# Fitting a minibinder to a bacterial SnoaL-like protein

How do you cover a surface that is oily and polar at once? That was the problem posed by this site on a bacterial SnoaL-like domain-containing protein. Aromatic and aliphatic side chains lay among lysines, an arginine and backbone groups, so a binder had to bury carbon without stranding polar atoms.

The target sequence was: MEALRITLFAWIFTALLSLASNGQTTAVADTTGDYAAVKHTIEQGIGWAIEKDFDAMYKMWADNLFLFWLTSDSKVIGLEDFKKYSEVWKDPDFRGTHFAFRDLRIIFSQSRDVAWYSCFLDDCSSYKGVESCLTNVFQTGVLEKRDGHWVHVLMHGAYPIDKIPEKYVKRFYSNLFENKNGN

The starting binder, 63 residues long, was: MRRSFEEIESNPALRQAAIEVIREIVEDDGDPPPESNEDAIVLTILAFSSGRTDELLERLARR

The two are predicted to dock like this:
């Protein structure tokens, strides 16, 4: 009688401990690693404009940042240049509204102190109550881990030519080649 | 004094004005208007990638 009761009680107690252990180990893995930290920093490189916390945003950029965005004449070199570039976003009539990253792929260096990525960005903002979006931006970049946190070192955005509506490509190409005979 | 795409893209007011200028250019060309503001932004990118940059900038400066 006593040995059977002791055995049943030990079995029930062991089963409850196993369930608790399983639940704890599966719930936390994604939120504490370098991948989660890099992904957050990539997302906040665009998404910061929703809350417009400029001080927090500037801490995510390296002193030696290179930023190239959409056209060959668009570049920002260094954090000081970026701060000047960003002043126009302090306008109270401007705010990010929503964004999405699709097909995000993050690759770490062997030492895991450098990461590079590619994704497709959809980015929407409001100016004076008018929302405008640009979707399908091919975004790539490089981050470094500095002083225990990740910062952007390179950010590059390009618009994929195959996403331009064919009706506009044909018109611009025809006008360019037909109307231009050199400089 | 010639604006770059960076100056226009980074400034929400200039970006919106460039969308409006693109609609004017397309209309003056006798072409169908862009079907959305996104299409107008795409055409702004094309203007800076083609020989139409100066036309866009001249119209933008008149605003």
């Amino acid at each position: 009688m006593e040995a059977l009761r002791i055995t049943l009680f030990a079995w029930i107690f062991t089963a409850l401990l196993s369930l608790a252990s399983n639940g704890q180990t599966t719930a936390v893995a994604d939120t504490t690693g370098d991948y989660a930290a890099v992904k957050h920093t990539i997302e906040q490189g665009i998404g910061w404009a929703i809350e417009k916390d400029f001080d927090a945003m500037y801490k995510m950029w390296a002193d030696n940042l290179f930023l190239f965005w959409l056209t060959s004449d668009s570049k920002v070199i260094g954090l000081e240049d970026f701060k000047k570039y960003s002043e126009v976003w302090k306008d109270p009539d401007f705010r990010g509204t929503h964004f999405a990253f699709r097909d995000l792929r993050i690759i770490f260096s062997q030492s895991r102190d450098v990461a590079w990525y590619s994704c497709f960005l959809d980015d929407c903002s409001s100016y004076k109550g008018v929302e405008s979006c640009l979707t399908n931006v091919f975004q790539t970049g490089v981050l470094e881990k500095r002083d225990g946190h990740w910062v952007h070192v390179l950010m590059h955005g390009a618009y994929p030519i195959d996403k331009i509506p064919e009706k506009y490509v044909k018109r611009f190409y025809s006008n360019l080649f037909e109307n231009k005979n050199g400089n | 004094m010639r604006r770059s795409f960076e100056e226009i893209e980074s400034n929400p007011a200039l970006r919106q004005a460039a969308i409006e200028v693109i609609r004017e250019i397309v209309e003056d060309d006798g072409d169908p208007p862009p079907e959305s503001n996104e299409d107008a932004i795409v055409l702004t990118i094309l203007a800076f990638s083609s020989g139409r940059t100066d036309e866009l900038l001249e119209r933008l400066a008149r605003r």

Every structure and outcome here was predicted by a model, and none was tested in the laboratory. Each trial made one or two replacements in the best design so far, which we will call the reference.

## The binder's loops

Trial 1 put serine in place of Pro34, and for this variant binding probably stayed about the same. The proline had only grazed the target's Tyr168, and serine found no lasting partner. The binder's Asn37 gained contacts with the target's Glu131 and Ser132, to no evident benefit, and proline stayed.

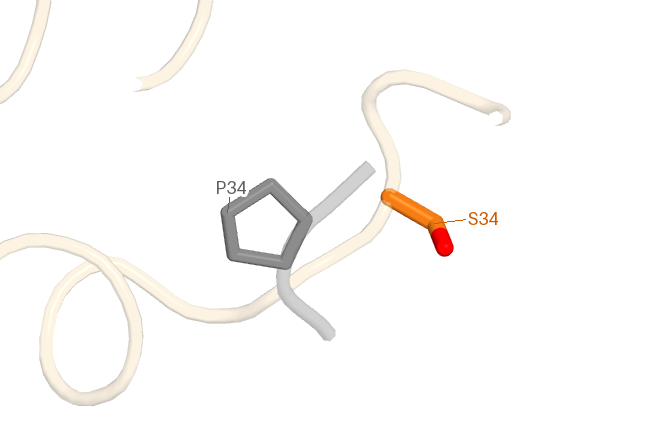
Serine in place of Pro34, with the old binder laid onto the new pose and no target residue near enough to draw; close-ups show old side chains in gray, new ones in orange and target residues in blue. The close-ups each come from a single predicted structure, whose polar contacts are dashed; the text counts only contacts that most of the models share.

In trial 2, histidine in place of Ser4 probably made little difference to binding. Serine had brushed the target's Asp73, whereas histidine lay against it and formed a hydrogen bond. Perhaps that bond merely replaced one to water. The replacement was not kept.

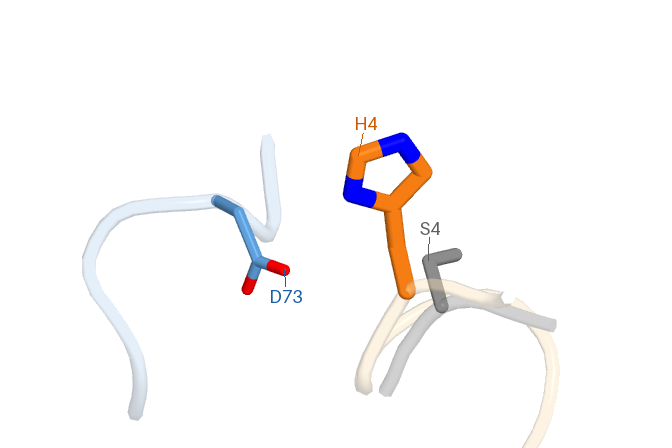
Histidine in place of Ser4, beside the target's Asp73.

## Along the helices

Trial 3 put threonine in place of Asp39, in the third helix, and the predicted result was a loss. Aspartate had rested against the target's Tyr168 and hydrogen-bonded to it. The variant could not be placed reliably, so we can only infer that a short, neutral side chain was a poor substitute for the carboxylate.

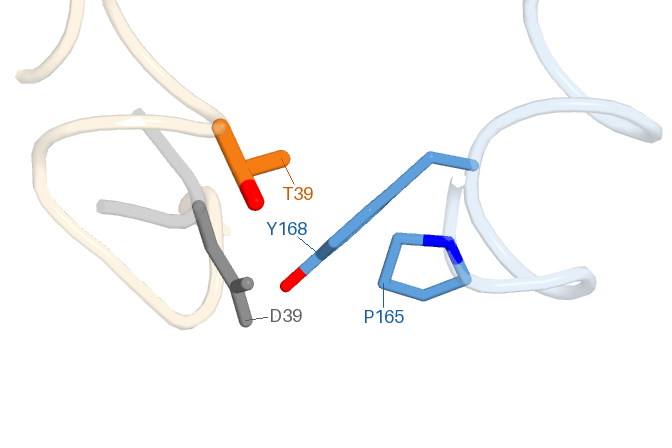
Threonine in place of Asp39, laid onto the reference pose near the target's Pro165 and Tyr168.

Trial 4 combined leucine in place of Ser10 with threonine in place of Asp29, and binding probably deteriorated. Ser10, in the first helix, had touched the target's Tyr85 and made a backbone hydrogen bond with Trp89. Asp29, in the second, had scarcely reached the target's Asn175. With the variant's pose uncertain, neither replacement could be singled out.

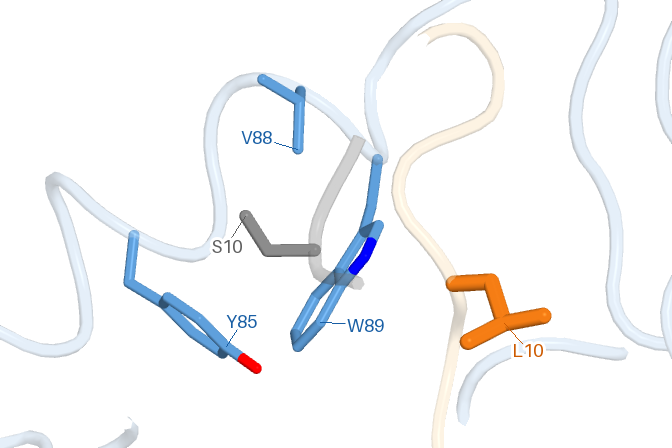
Leucine in place of Ser10, laid onto the reference pose near the target's Tyr85, Val88 and Trp89.

In trial 5, asparagine in place of Leu43 and glutamate in place of Arg52 together probably impaired binding. Leu43, in the third helix, had lain against the target's Tyr168 and Phe172, and Arg52, in the following loop, against Phe172. No dependable pose emerged. A polar amide plausibly suited those rings less well than leucine, but the charge reversal may also have mattered.

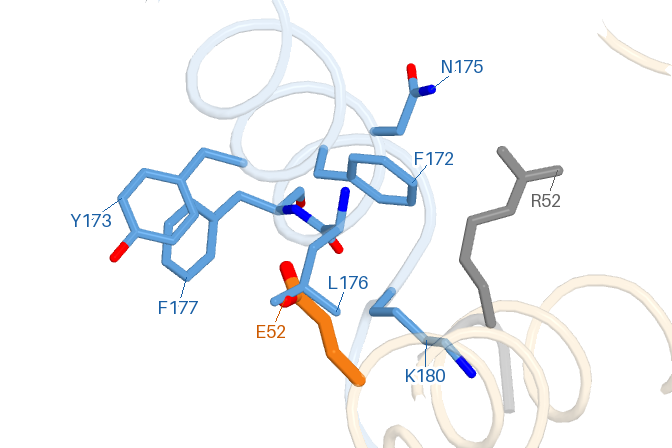
Glutamate in place of Arg52, laid onto the reference pose near target residues including Phe172, Tyr173 and Lys180.

Trial 6 paired isoleucine in place of Glu9 with methionine in place of Glu38, and the computed verdict was a loss. Glu9, in the first helix, had skimmed the target's Trp69 and Leu70. Glu38, in the third, had lain along target residues Cys133 to Thr135, hydrogen-bonding to the threonine's backbone and side chain. Methionine is ill equipped for such bonds, though an unresolved pose and a second replacement left the cause open.

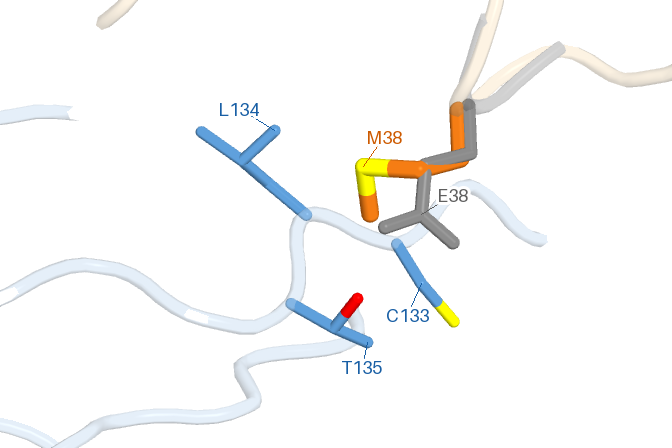
Methionine in place of Glu38, laid onto the reference pose near the target's Cys133, Leu134 and Thr135.

Trial 7 put glutamate in place of Ser10 and threonine in place of Leu43, and for this variant binding probably weakened. The serine's contacts with the target's Tyr85 and Trp89 were again at stake, as were the leucine's with Tyr168 and Phe172. The model could not settle on a pose, and either replacement might have been responsible.

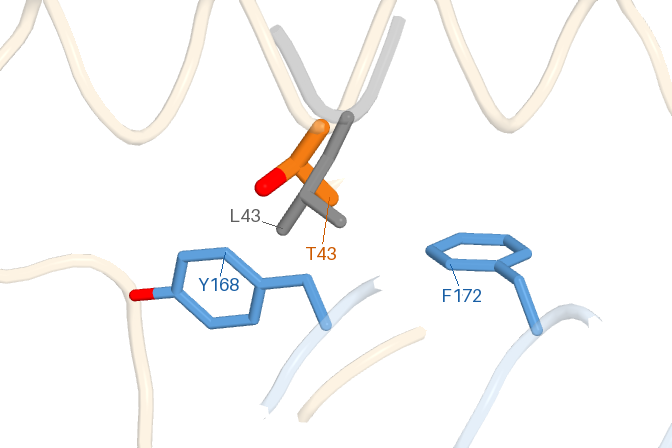
Threonine in place of Leu43, laid onto the reference pose near the target's Tyr168 and Phe172.

In trial 8, tyrosine in place of Asp39 probably impaired binding, and again the pose was doubtful. Like threonine, tyrosine offered a hydroxyl but no charge, suggesting that the hydrogen bond to the target's Tyr168 was best served by a compact carboxylate. The starting design remained the reference.

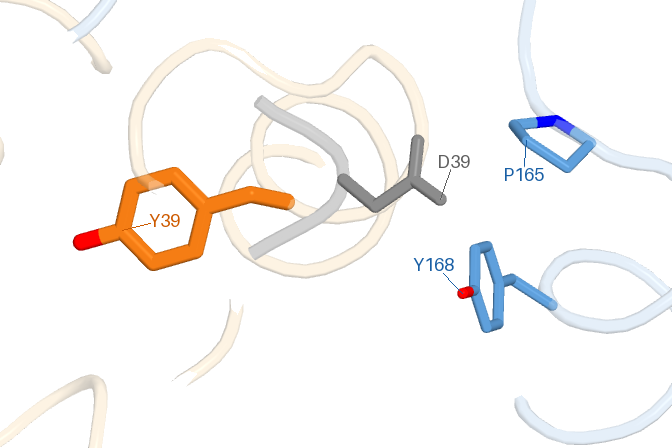
Tyrosine in place of Asp39, laid onto the reference pose near the target's Pro165 and Tyr168.

## Where the third helix ends

Trial 9 put glutamate in place of Ser49, and the prediction was a gain. Serine had hardly reached the target's Thr71. Glutamate lay against it and hydrogen-bonded to the backbone of Ser72, while its own backbone bonded to Tyr173. The extra length apparently brought an acceptor within reach of the target's loop.

Elsewhere, the binder's Glu9 settled against Leu70, its Asp29 formed a salt bridge with Arg171 and its Glu38 a hydrogen bond with Tyr159, although its Asp31 fitted less closely against Arg171. This variant became the reference.

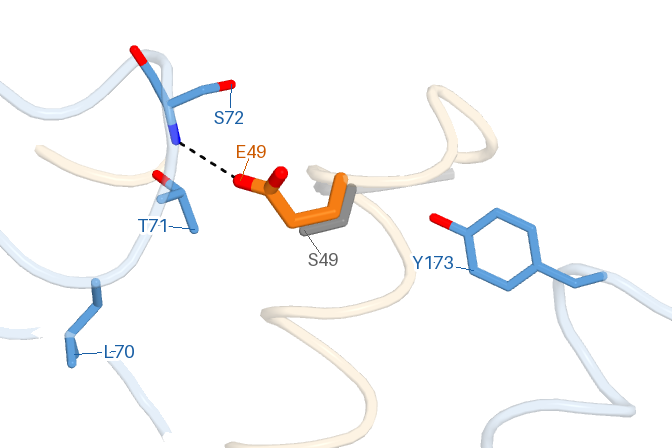
Glutamate in place of Ser49, with the target's Leu70, Thr71, Ser72 and Tyr173.

Trial 10 put glutamine in place of Arg52, and for this variant binding probably improved. Glutamine kept the contact with the target's Phe172 and added a hydrogen bond to its backbone. The neutral amide may also have been more comfortable than arginine near the target's Arg171. It was carried forward.

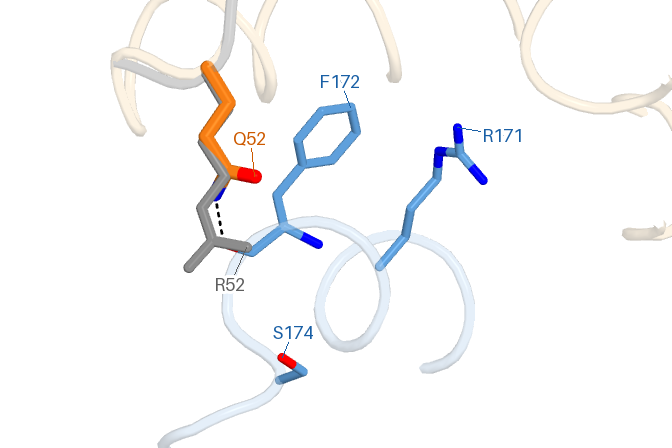
Glutamine in place of Arg52, with the target's Arg171, Phe172 and Ser174.

## The third helix and its surroundings

In trial 11, lysine in place of Glu38 probably impaired binding severely. Glutamate had touched target residues Cys133 to Thr135 and hydrogen-bonded to Thr135 and Tyr159. Lysine kept only the contact with Cys133. Its ammonium group cannot accept hydrogen bonds, which likely explained much of the damage.

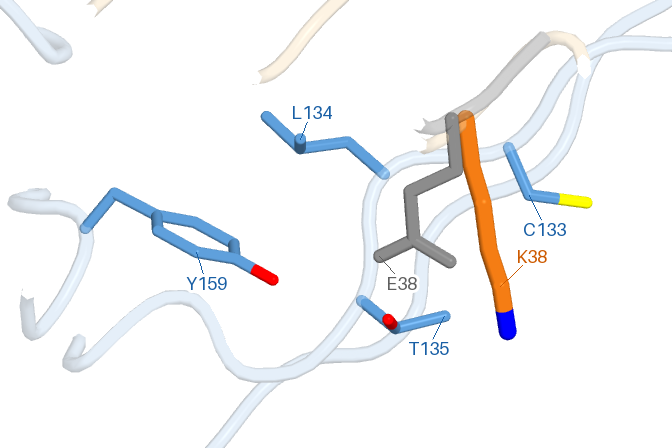
Lysine in place of Glu38, with the target's Cys133, Leu134, Thr135 and Tyr159.

Trial 12 put serine in place of Glu35, in the loop before this helix, and the modelled result was a loss. The salt bridge with the target's Lys167 gave way to a glancing contact with Tyr168. The binder's Glu9, Pro12 and Ile41 also lost contacts, while Glu49 and Ser50 gained some. Serine presumably lacked both the reach and the charge to hold the lysine.

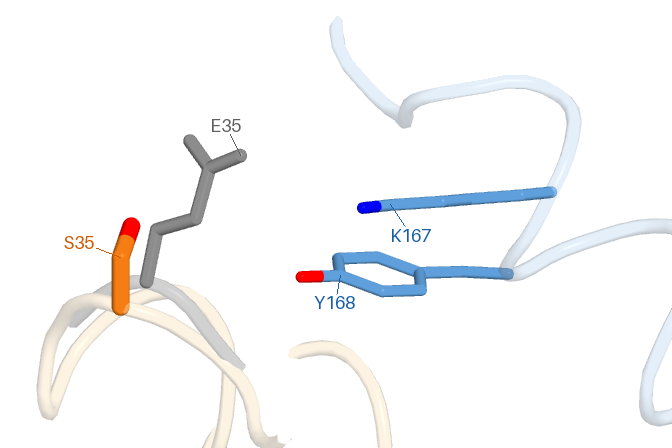
Serine in place of Glu35, with the target's Lys167 and Tyr168.

Trial 13 combined glutamine in place of Glu6 with isoleucine in place of Val42, and binding probably improved. In the first helix, glutamine still touched the target's Ser74 and Tyr85, but a backbone hydrogen bond with Ser74 gave way to a bond to the backbone of Lys75. In the third, isoleucine kept valine's contacts with the target's Tyr159 and Ile164 and reached Pro165 too, as though its extra carbon filled spare room.

The binder's Glu38 and Ile45 also came to rest against Tyr159, and Glu38 left Cys133 and gained a salt bridge with Lys163. The credit could not be divided between the replacements, and both entered the reference.

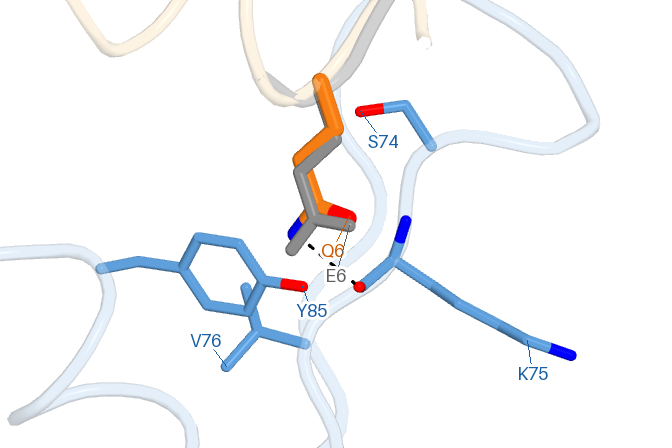
Glutamine in place of Glu6, with the target's Ser74, Lys75, Val76 and Tyr85.

In trial 14, threonine in place of Leu43, this time alone, probably weakened binding greatly. Leucine had rested on the target's Tyr168, whereas threonine touched Phe172 instead, and new contacts from the binder's Val26, Glu35 and Ser50 did not compensate. A substantial hydrophobic side chain seemed necessary here, consistent with both earlier variants that made this position polar.

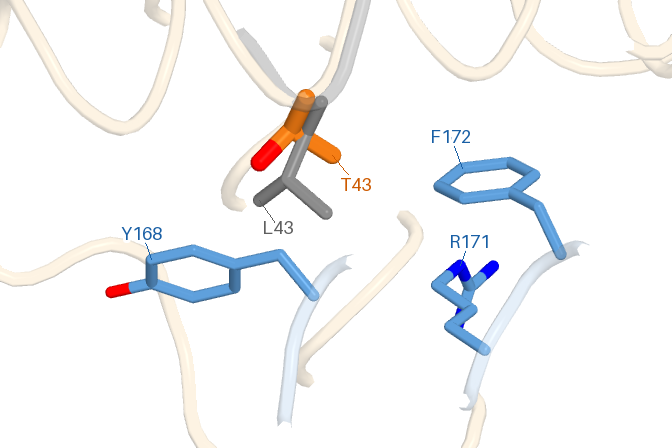
Threonine in place of Leu43, with the target's Tyr168, Arg171 and Phe172.

## Around the wider interface

Trial 15 paired leucine in place of Phe5 with glycine in place of Ala13, and the prediction was a large loss. Leucine retained the first helix's contacts with the target's Leu70 and Thr71, but glycine, in the second helix, all but lost alanine's contact with Tyr127. The binder's Glu38 and Ile45 eased away from Tyr159 and its Glu49 from Ser72, while its Leu43 regained Phe172. Both replacements removed nonpolar surface, and glycine tends to loosen helices, so either could have contributed.

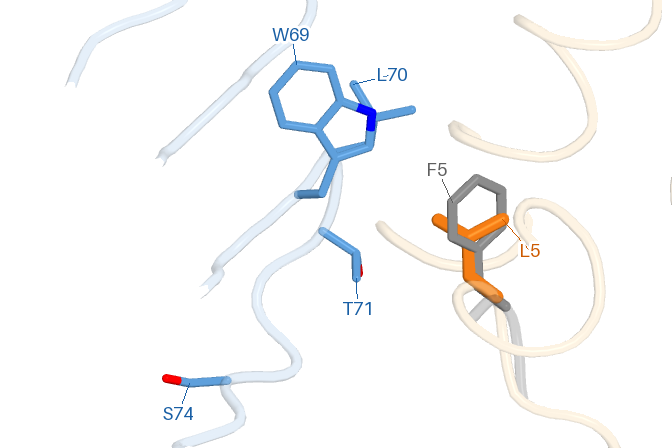
Leucine in place of Phe5, with the target's Trp69, Leu70, Thr71 and Ser74.

Trial 16 put glutamate in place of Asp31, and for this variant binding probably persisted much as before. Either acid formed a salt bridge from this loop to the target's Arg171, so the extra length seemed immaterial. Aspartate stayed.

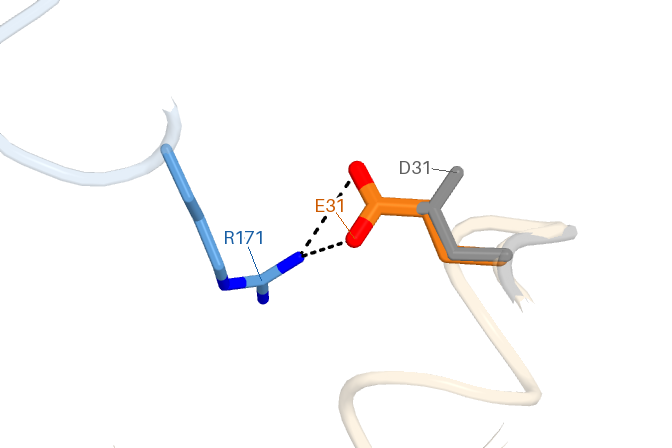
Glutamate in place of Asp31, with the target's Arg171.

In trial 17, phenylalanine in place of Gln16 probably impaired binding. Glutamine, in the second helix, had only brushed the target's Tyr127, while the ring lay against both Tyr127 and Val130. These added contacts did not explain the loss.

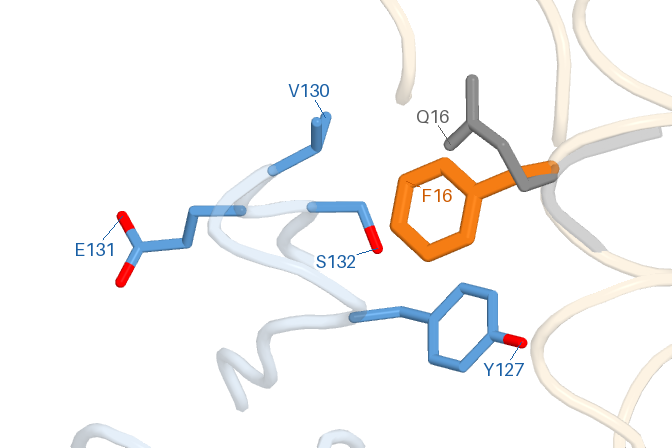
Phenylalanine in place of Gln16, with the target's Tyr127, Val130, Glu131 and Ser132.

Trial 18 put arginine in place of Glu38, and the computed outcome was a loss. Arginine still hydrogen-bonded to the target's Thr135 and reached the backbone of Lys163, but it gave up the contacts with Leu134 and Tyr159 and the salt bridge. Together with the lysine and methionine variants, this suggested that the position called for a negatively charged acceptor.

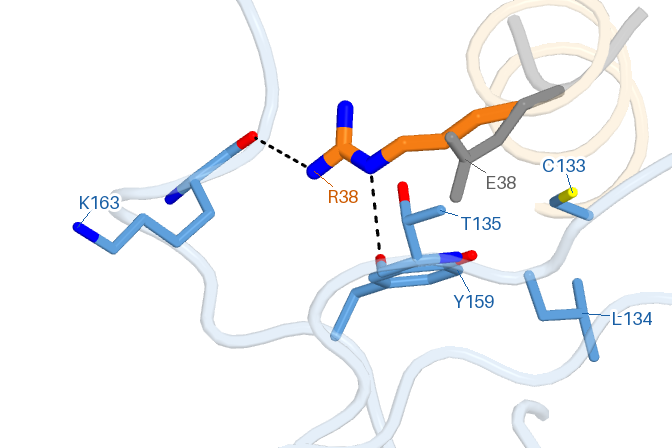
Arginine in place of Glu38, with the target's Cys133, Leu134, Thr135, Tyr159 and Lys163.

## What the target asked of a binder

The best design came from trial 13 and carried Gln6, Ile42, Glu49 and Gln52. It was predicted to bind far better than the starting design, with a confidently modelled interface.

Its sequence was: MRRSFQEIESNPALRQAAIEVIREIVEDDGDPPPESNEDAIILTILAFESGQTDELLERLARR

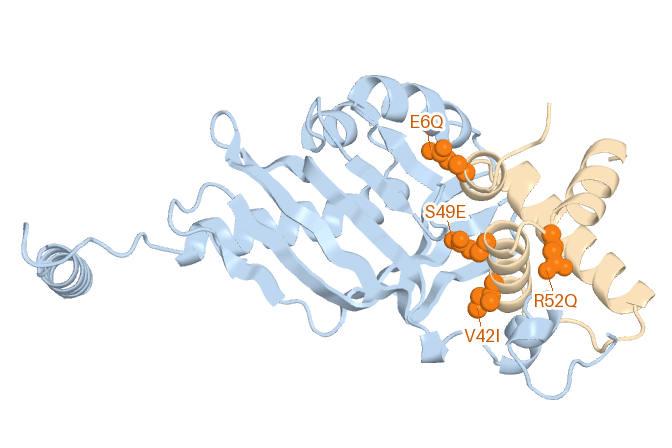
The final complex, with the target in pale blue, the binder in pale orange and side chains that differ from the start as orange spheres.

The predictions favored a third helix that mixed acids with hydrophobic side chains. The binder's Glu38 engaged the target's Thr135, Tyr159 and Lys163, and its Asp39 and Leu43 met Tyr168. Its Ile41, Ile42, Ile45 and Leu46 covered the neighboring nonpolar surface, although only position 42 among these was varied.

Around that core, the predictions favored polar groups within reach of a partner: Glu49 for the target's Ser72, Gln52 for the backbone of Phe172, Glu35 for Lys167 and either acid at position 31 for Arg171. They also favored keeping Phe5 and Ala13 and pairing Gln6 with Ile42, though these were judged only in pairs.

The changes they argued against were a positive charge at binder position 38, removal of the acids at 35 or 39, a small polar residue at 43 and phenylalanine at 16. Extra contact alone was not enough, and the predictions favored side chains whose charge, reach and hydrogen bonding matched the target groups in front of them.